# An antibody Fv against an integrase DNA-binding domain

The surface covered by this antibody was a patch of β-strands, flanked by loops and a stretch of helix, on an integrase DNA-binding domain-containing protein from Acidobacteriaceae. The strands offered mostly hydrophobic side chains, while the loops and helix mixed nonpolar groups with charged ones.

Target sequence: MALTIEEIENAKPKDKKYKLADGGGLCLLIQPWGGKFWLWRYRFDGTEKNMTFGEYPLIGPKDARELHFAAKKLLASGINPMAERKAEAEAKQQEVKVLQREADNSFEKVARKWWAW

Starting Fv: VH: EVQLVESGGGLVQPGGSLRLSCAASGFSISNYPIHWVRQAPGKGLEWVAYIYAGTNAAYYADSVKGRFTISADTSKNTAYLQMNSLRAEDTAVYYCARGLLDEFIVSDSLEYWGQGTLVTVSS VL: DIQMTQSPSSLSASVGDRVTITCRASQSTDDELAWYQQKPGKAPKLLIYSDTNLQSGVPSRFSGSRSGTDFTLTISSLQPEDFATYYCQQKGSNATYTFGQGTKVEIK

Co-folded model of the target and the binder:
């Protein structure tokens, strides 16, 4: 049965981390120190894999379920969802680095005009 | 970039005390558990303790309970390991480490480690 | 408490060999396991987290797998830089962490 907001909020930390099931392999992990994280355990190429969807409350159960459903569709298509998400994140990170270099070069030109760099 | 730098190691007599520091940069220790892991010469890794400064949650290995105290000073972004009643078996390189945590990954795995500081407990 | 039994304690292998290292947990199959590589005089380096996920920057020849309470690190084609000691790590039942005793991989 899917978790309610009340169940999530009432989940207290314990000495050992524990999980609350939300369905379809999606769960909420409760860390001993208080963090609550959405996790999904799945199988790819005959091995078990783990994938996170973020920290509660920033990522609520609706958002976590949407991310879970999207990842399940990739898995059903024979694609490792974690590998796909990492590839997308790396592509975005590379774009940011390019923009940062362009900004840094502009700053360097101004600084060279006033001071030895 | 995330860095952890240990300091405070040295030579101490049995029964003595020593305080180790783990200075963090590139992140706030308020947001992550900070661990201590030790390695005796020629031996494997042994987990010692961790602290989460956000809730003051602290946990210890049985081998050090009652003798070691982990603490944090968030204004200095530094964790500490106070070691009292030291024994010869406490001789080790002591590492501090931070867990793996981002929007895609939450794990008990230790992604960032310091360089280590040597503690020698000897007569 | 969860005890981790790592095997073998050491092995000798040639460049290009397939290498397999196993950790067995004494209980609990739901806990996540990590693998670390350590070279002499250096801090450990995370290779695998959550049983099977490759850490960023780690070569694809490394892989992790799980079957029940048995966890395996595989190096599909051993390279010269892979000669090191490897540790598994799992969280214990009392909010503690447990490492295997280590496996030293030596060049033949």
């Amino acid at each position: 049965m899917a978790l309610t907001i009340e169940e999530i909020e009432n989940a207290k930390p314990k000495d050992k981390k524990y999980k609350l099931a939300d369905g379809g392999g999606l769960c909420l992990l409760i860390q001993p120190w208080g963090g609550k994280f959405w996790l999904w355990r799945y199988r790819f190429d005959g091995t078990e894999k783990n994938m996170t969807f973020g920290e509660y409350p920033l990522i609520g159960p609706k958002d976590a379920r949407e991310l879970h459903f999207a990842a399940k569709k990739l898995l059903a298509s024979g694609i490792n969802p974690m590998a796909e998400r990492k590839a997308e994140a790396e592509a975005k990170q590379q774009e940011v680095k390019v923009l940062q270099r362009e900004a840094d070069n502009s700053f360097e030109k101004v600084a060279r005009k006033w001071w030895a760099w | 970039e995330v860095q952890l730098v240990e300091s405070g190691g040295g030579l101490v007599q049995p029964g003595g005390s020593l305080r180790l520091s783990c200075a963090a940069s590139g992140f706030s220790i308020s947001n992550y558990p900070i661990h201590w892991v030790r390695q005796a010469p020629g031996k494997g890794l042994e987990w010692v303790a961790y602290i989460y400064a956000g809730t003051n949650a602290a946990y210890y290995a049985d081998s050090v309970k009652g003798r070691f105290t982990i603490s944090a000073d968030t204004s200095k972004n530094t964790a500490y390991l106070q070691m009292n009643s030291l024994r010869a078996e406490d001789t080790a390189v002591y590492y501090c480490a931070r867990g793996l945590l981002d929007e895609f990954i939450v794990s008990d795995s230790l992604e960032y480690w310091g360089q280590g500081t040597l503690v020698t407990v000897s007569s | 408490d969860i005890q981790m039994t790592q095997s073998p304690s050491s092995l000798s292998a040639s460049v290009g060999d397939r290498v397999t290292i196993t950790c067995r947990a004494s209980q609990s199959t739901d806990d996540e396991l990590a693998w670390y590589q350590q070279k002499p005089g250096k801090a450990p380096k995370l290779l695998i987290y959550s049983d099977t996920n490759l850490q960023s920057g780690v070569p694809s020849r490394f892989s992790g797998s799980r079957s029940g309470t048995d966890f395996t690190l595989t190096i599909s084609s051993l390279q010269p830089e892979d000669f090191a000691t490897y540790y598994c790590q799992q969280k214990g039942s009392n909010a503690t962490y447990t490492f295997g005793q280590g496996t030293k991989v030596e060049i033949k």

All structures and binding outcomes here came from computation, not experiment. Residues are numbered sequentially along each chain, not by an antibody convention. Each variant was built on and compared with the template, meaning the best design up to that point.

## The heavy-chain loops across the site

Heavy-chain G99→N, at the base of CDR-H3, gave a predicted gain and became the template. The starting Fv could not be placed reliably on the target, whereas this variant could, although N99 itself made no lasting contact. Asparagine is less flexible than glycine, so it may have helped hold the loop in a useful shape.

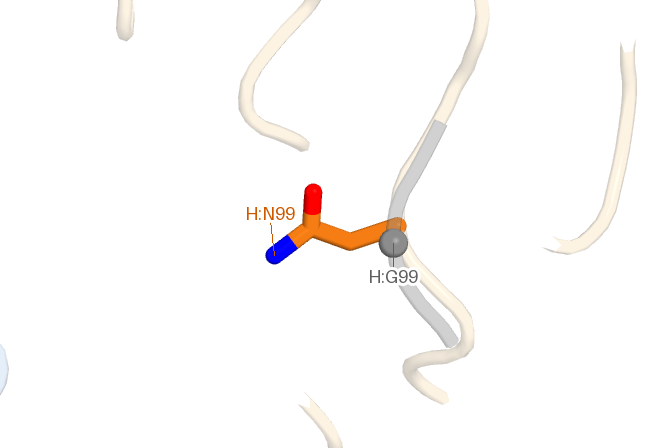
Heavy-chain G99→N, with no target residue near enough to draw; in the close-ups, old side chains are gray, new ones orange and target residues blue. Throughout, dashed lines are the polar contacts of just the one model drawn; only those that persist from model to model count as bonds in the text.

Heavy-chain Y50→L + F104→W produced a predicted loss. In CDR-H2, Y50 had rested against target W33, which leucine only grazed. In CDR-H3, F104 had lain along target M82, R85, K86 and A89 on the helix. Tryptophan kept only R85 of these, with a backbone hydrogen bond to target T52, and light-chain K91 settled against target P32. Either mutation could have been costly, since both gave up nonpolar contact.

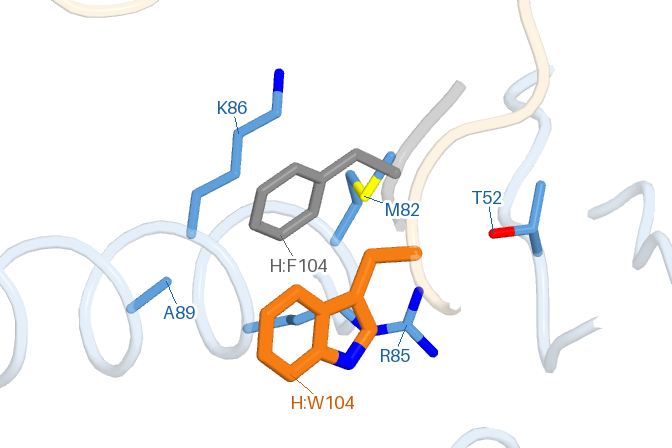
Heavy-chain F104→W with target T52, M82, R85, K86 and A89.

For heavy-chain Y52→W + D108→M + light-chain S93→Y, the predicted effect was strongly negative, and the binding position became uncertain. In the template, heavy-chain Y52 touched target W33, heavy-chain D108 formed a salt bridge with target K17, and light-chain S93 brushed target D15 and K16. Methionine cannot replace that charge pairing, though the two bulkier rings may also have contributed.

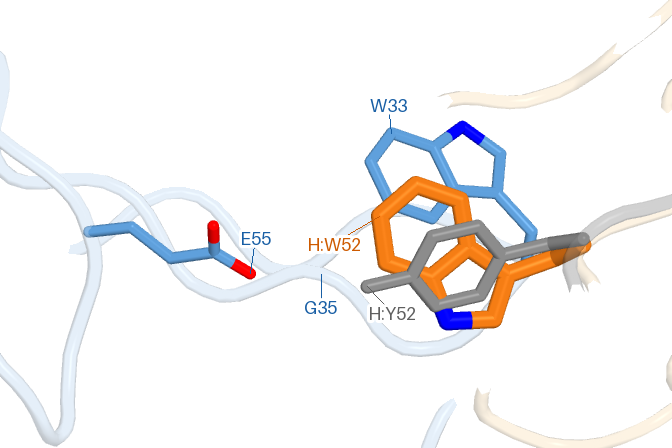
Heavy-chain Y52→W, laid onto the template's pose, with target W33, G35 and E55.

Heavy-chain V106→A brought a predicted loss and left the model unsure of the Fv's placement. This CDR-H3 valine had sat against target F37, L39 and T52 on the strands. Alanine's lone methyl group probably could not cover that largely hydrophobic patch.

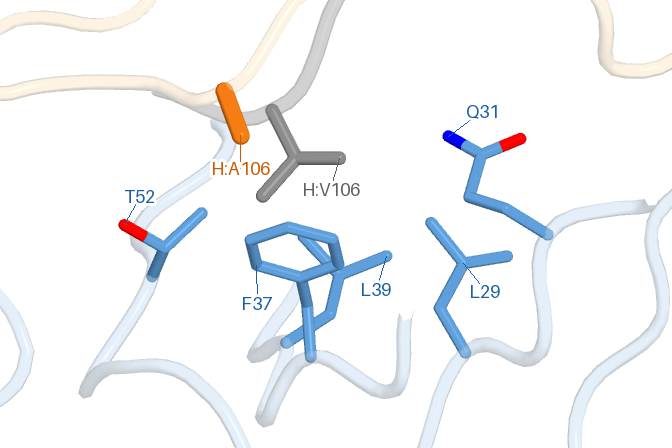
Heavy-chain V106→A with target L29, Q31, F37, L39 and T52.

## Around target W33 and F37

A large predicted loss followed heavy-chain Y52→I, with no dependable arrangement of the complex. Tyrosine had presented a flat ring to target W33. Isoleucine is hydrophobic but short and branched, so the result suggested that hydrophobicity alone was not enough here.

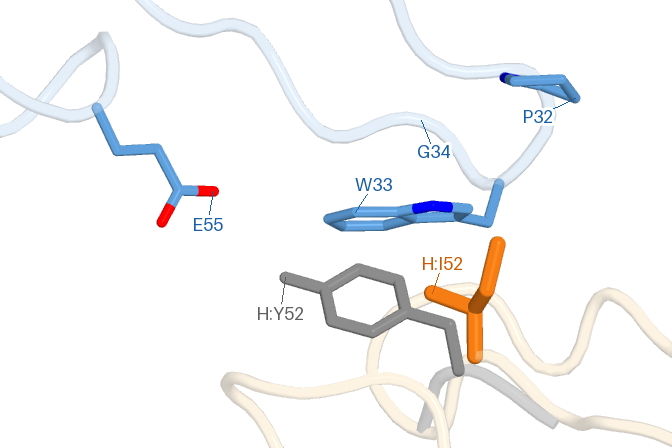
Heavy-chain Y52→I, laid onto the template's pose, with target P32, W33, G34 and E55.

With heavy-chain P33→G + L101→H + light-chain D30→A, the predicted effect was again strongly negative, and the docking was unresolved. Heavy-chain P33, in CDR-H1, had touched target W33, and heavy-chain L101, in CDR-H3, had reached both target W33 and F37. Light-chain D30 had no stable contact. Removing proline's ring and putting a polar histidine beside the aromatics were both plausible causes.

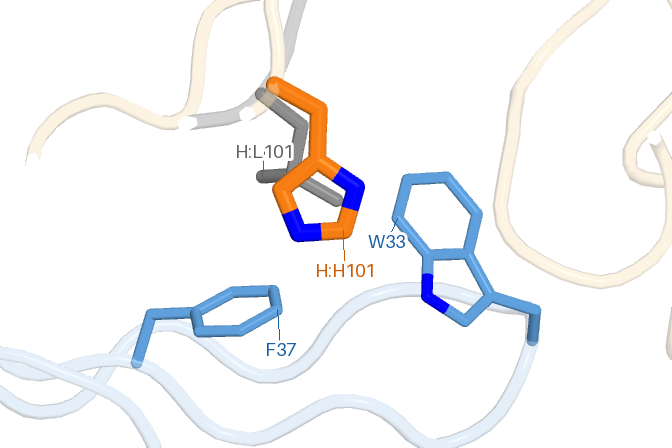
Heavy-chain L101→H with target W33 and F37.

Heavy-chain A57→S + L101→S + light-chain Y49→M led to a predicted loss and another uncertain placement. Heavy-chain A57 and L101 had both met target W33, while light-chain Y49, in the framework, only skimmed target K86. The serines introduced hydroxyls where nonpolar groups had been, which probably suited the tryptophan poorly, but no mutation could be blamed individually.

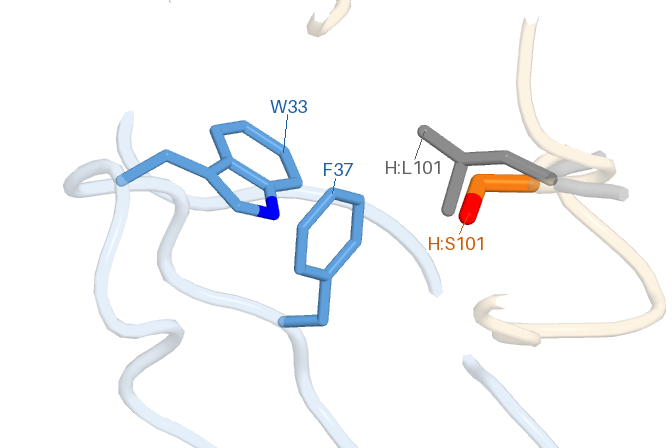
Heavy-chain L101→S with target W33 and F37.

Heavy-chain L101→I + light-chain N53→S + N94→G yielded a predicted gain, and all three entered the template. Isoleucine kept leucine's contacts with target W33 and F37. Light-chain position 53 stayed clear of the target, and position 94 still only brushed target D15. The contacts did not explain the gain, although they showed that another aliphatic residue fitted at heavy-chain 101.

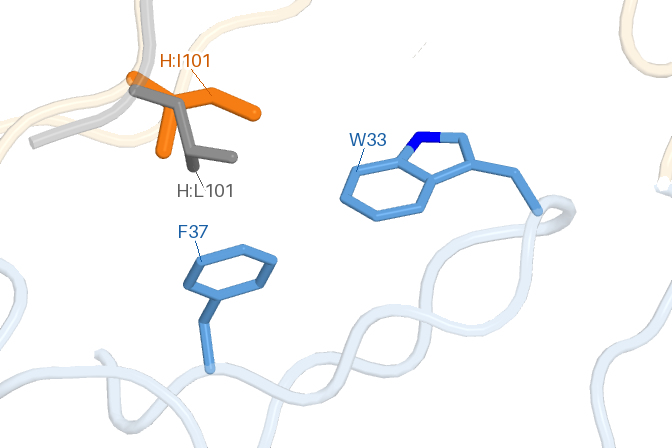
Heavy-chain L101→I with target W33 and F37.

## CDR-L3 and CDR-H3

The predicted effect of light-chain K91→S + G94→N was positive, and this pair was carried forward. K91 had lightly touched target Q31 and P32, whereas serine made no persistent contact. The restored N94 grazed target D15, as glycine had. Removing a long, charged side chain with no evident charge partner may have helped, but the two CDR-L3 mutations were not separated.

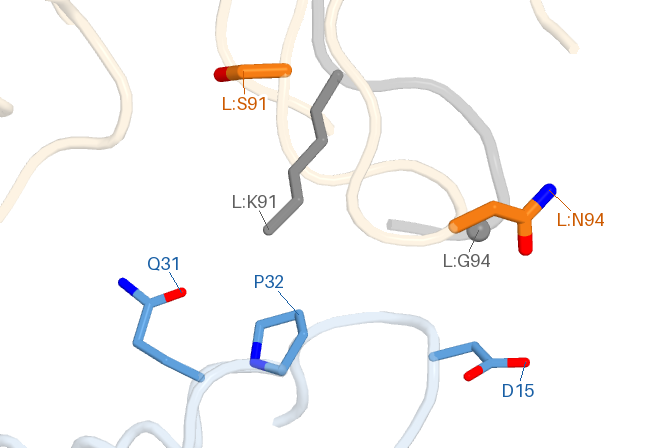
Light-chain G94→N and K91→S with target D15, Q31 and P32.

Heavy-chain F104→W + I105→E resulted in a predicted loss. F104 had combined its helix contacts with a hydrogen bond between its backbone and that of target T52. Tryptophan kept target M82, R85 and A89 but lost K86 and the hydrogen bond. At position 105, isoleucine's faint contacts with target T52, M82 and K86 gave way to a salt bridge with K86, which was not enough to rescue the pair.

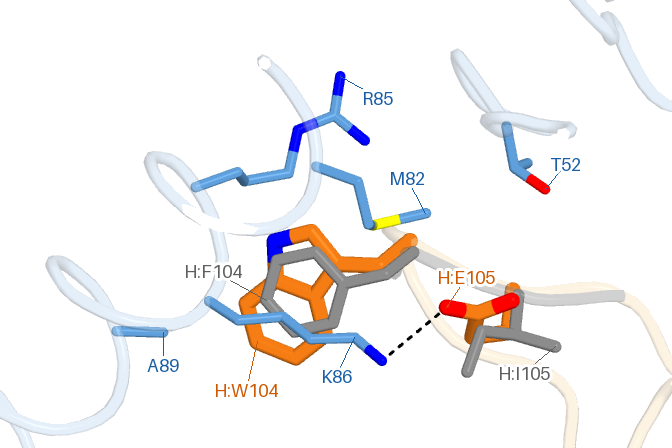
Heavy-chain F104→W and I105→E with target T52, M82, R85, K86 and A89.

Heavy-chain I105→E + light-chain G92→E also had a negative predicted effect. Heavy-chain E105 again paired with target K86, and light-chain E92 formed a salt bridge with target K16, which glycine had only skirted. However, heavy-chain F104 lost its backbone bond to target T52, and heavy-chain V106 lost contact with target L29. Exposed salt bridges often add little because water competes for the charges, and these seemed to come at the expense of CDR-H3's seating.

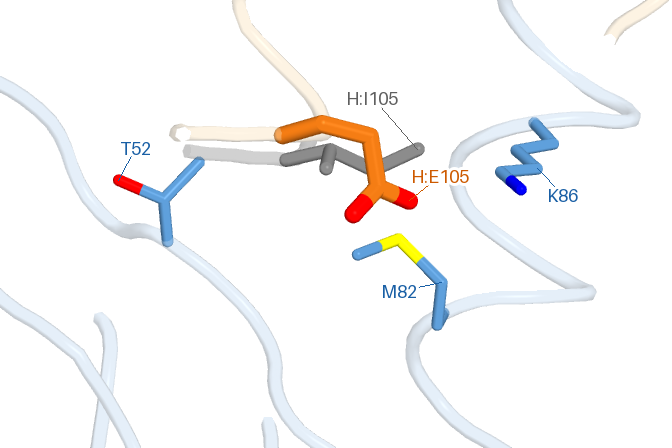
Heavy-chain I105→E with target T52, M82 and K86.

Heavy-chain Y50→H + I101→R caused a large predicted loss. Histidine hardly reached target W33, where tyrosine had made firm contact. Arginine kept target F37 and formed a salt bridge with target E55, but gave up W33. Elsewhere, heavy-chain V106 lost target L29, and light-chain N94 gained a backbone hydrogen bond with target D15. The new polar contacts apparently could not repay the lost hydrophobic ones.

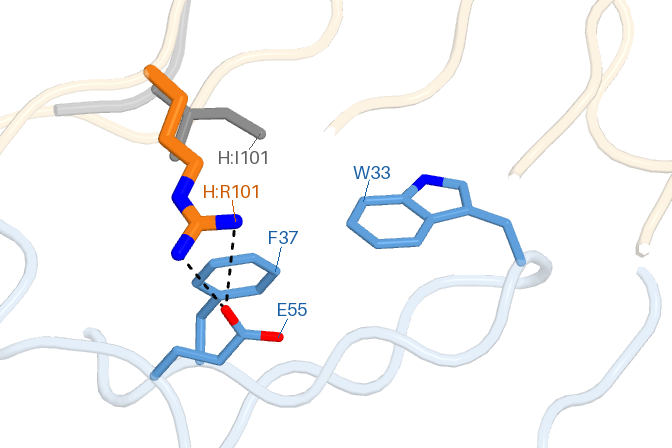
Heavy-chain I101→R with target W33, F37 and E55.

## CDR-H2 and the neighboring loops

Heavy-chain Y59→F left predicted binding essentially unchanged, so the template kept tyrosine. Y59 had leaned on target P32 and hydrogen-bonded to its backbone. Phenylalanine lacked the hydroxyl for that bond but touched both target P32 and W33. Either the bond was worth little or the extra ring contact offset it.

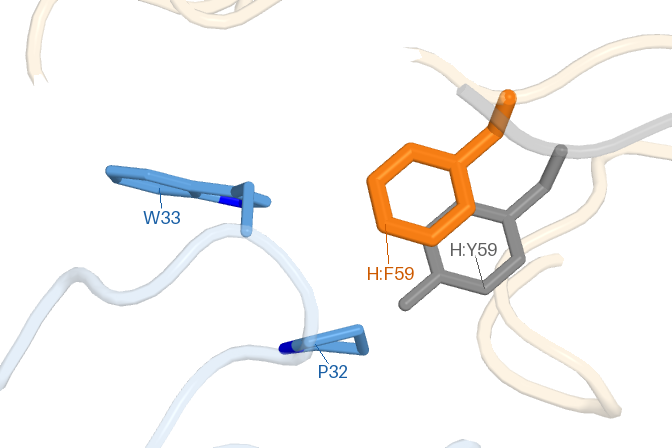
Heavy-chain Y59→F with target P32 and W33.

Reverting heavy-chain N99→G gave a predicted loss. Neither residue made a lasting contact with the target, so the contacts offered no explanation. Asparagine had now been favored over glycine in two backgrounds, consistent with an indirect role in shaping CDR-H3.

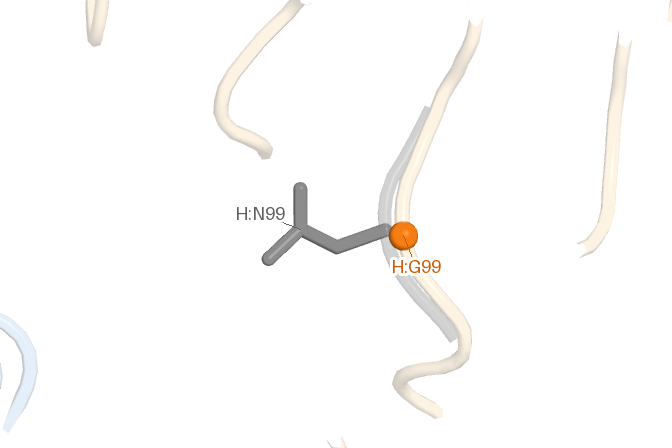
Heavy-chain N99→G, with no target residue near enough to draw.

For heavy-chain Y52→V + T55→M + F104→W, the predicted effect was negative. Valine still touched target W33. Methionine lay against target W33 and G34 but lacked threonine's hydrogen bond to the W33 backbone. Target W33 also lost heavy-chain I101 and gained heavy-chain Y59. This time heavy-chain W104 retained all of phenylalanine's contacts, so the rearrangement around target W33 was the likelier cause.

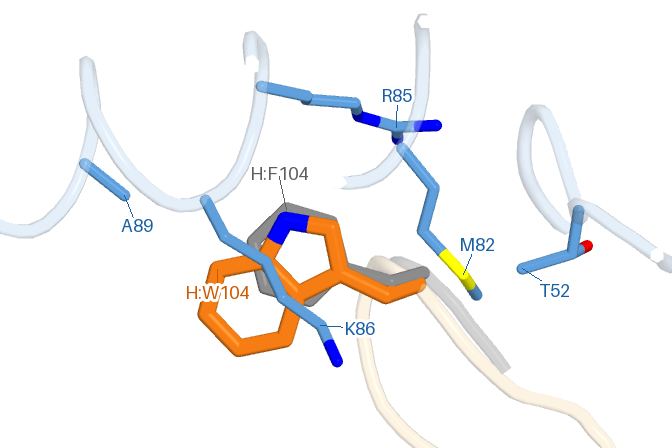
Heavy-chain F104→W with target T52, M82, R85, K86 and A89.

Heavy-chain Y50→W had a roughly neutral predicted effect and was not adopted. The larger ring kept target W33 and added target P32. Heavy-chain Y59 exchanged its hydrogen bond to the target P32 backbone for contact and a hydrogen bond with target D15, which light-chain A95 also came to rest against. Heavy-chain A57 lost target W33. These shifts appeared to cancel out.

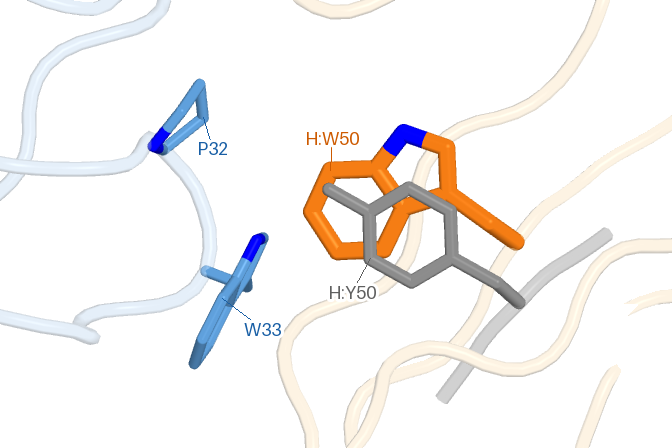
Heavy-chain Y50→W with target P32 and W33.

Heavy-chain P33→A + Y52→L + A57→E produced a large predicted loss, and the Fv could no longer be positioned reliably. All three original residues had touched target W33. The variant shrank one nonpolar neighbor, removed an aromatic ring and introduced a charge, and any of these could have disrupted the pocket.

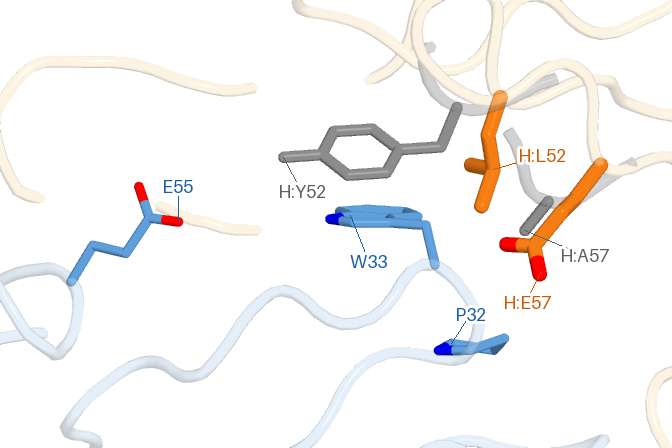
Heavy-chain Y52→L and A57→E with target P32, W33 and E55.

## The interface as a whole

The best design carried heavy-chain G99→N + L101→I and light-chain N53→S + K91→S. It showed a large predicted gain over the starting Fv, and its interface was modelled with confidence.

Final Fv: VH: EVQLVESGGGLVQPGGSLRLSCAASGFSISNYPIHWVRQAPGKGLEWVAYIYAGTNAAYYADSVKGRFTISADTSKNTAYLQMNSLRAEDTAVYYCARNLIDEFIVSDSLEYWGQGTLVTVSS VL: DIQMTQSPSSLSASVGDRVTITCRASQSTDDELAWYQQKPGKAPKLLIYSDTSLQSGVPSRFSGSRSGTDFTLTISSLQPEDFATYYCQQSGSNATYTFGQGTKVEIK

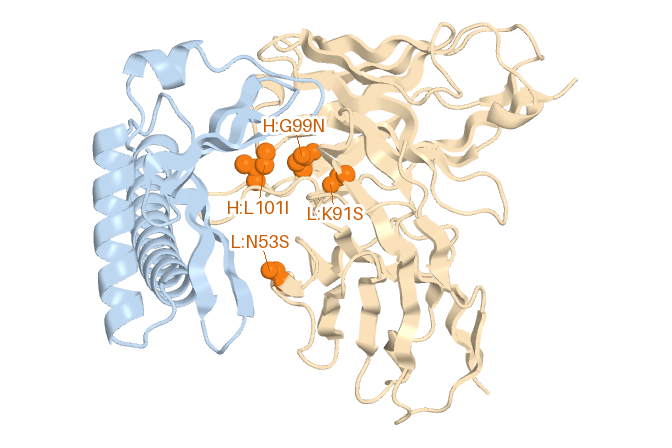
The whole final complex, with the target pale blue, the binder pale orange and side chains that differ from the start as orange spheres.

The predictions favored, above all, a close-fitting, mostly nonpolar pocket for target W33, formed by heavy-chain P33, Y50, Y52, A57 and I101, with heavy-chain T55 bonding to the target backbone. Every variant that replaced heavy-chain Y52 fared worse, although only isoleucine was tried alone. Large aromatic rings suited heavy-chain 50, either tyrosine or phenylalanine served at 59, and leucine or isoleucine fitted 101.

In CDR-H3, the predictions favored V106 over a smaller residue on the hydrophobic strands, and N99 over glycine at the base. F104 spanned the target helix and bonded to the target T52 backbone. Tryptophan there appeared only in losing variants, but never alone. At the rim, heavy-chain D108 and light-chain E32 paired with target K17, heavy-chain E103 used its backbone to bond with target R85, and light-chain A95 met target D15 and P32. None of these rim contacts was tested in isolation.

The changes to avoid, according to the predictions, were smaller or more polar side chains around target W33 and F37, and new salt bridges that came at the cost of existing hydrophobic contacts or backbone hydrogen bonds.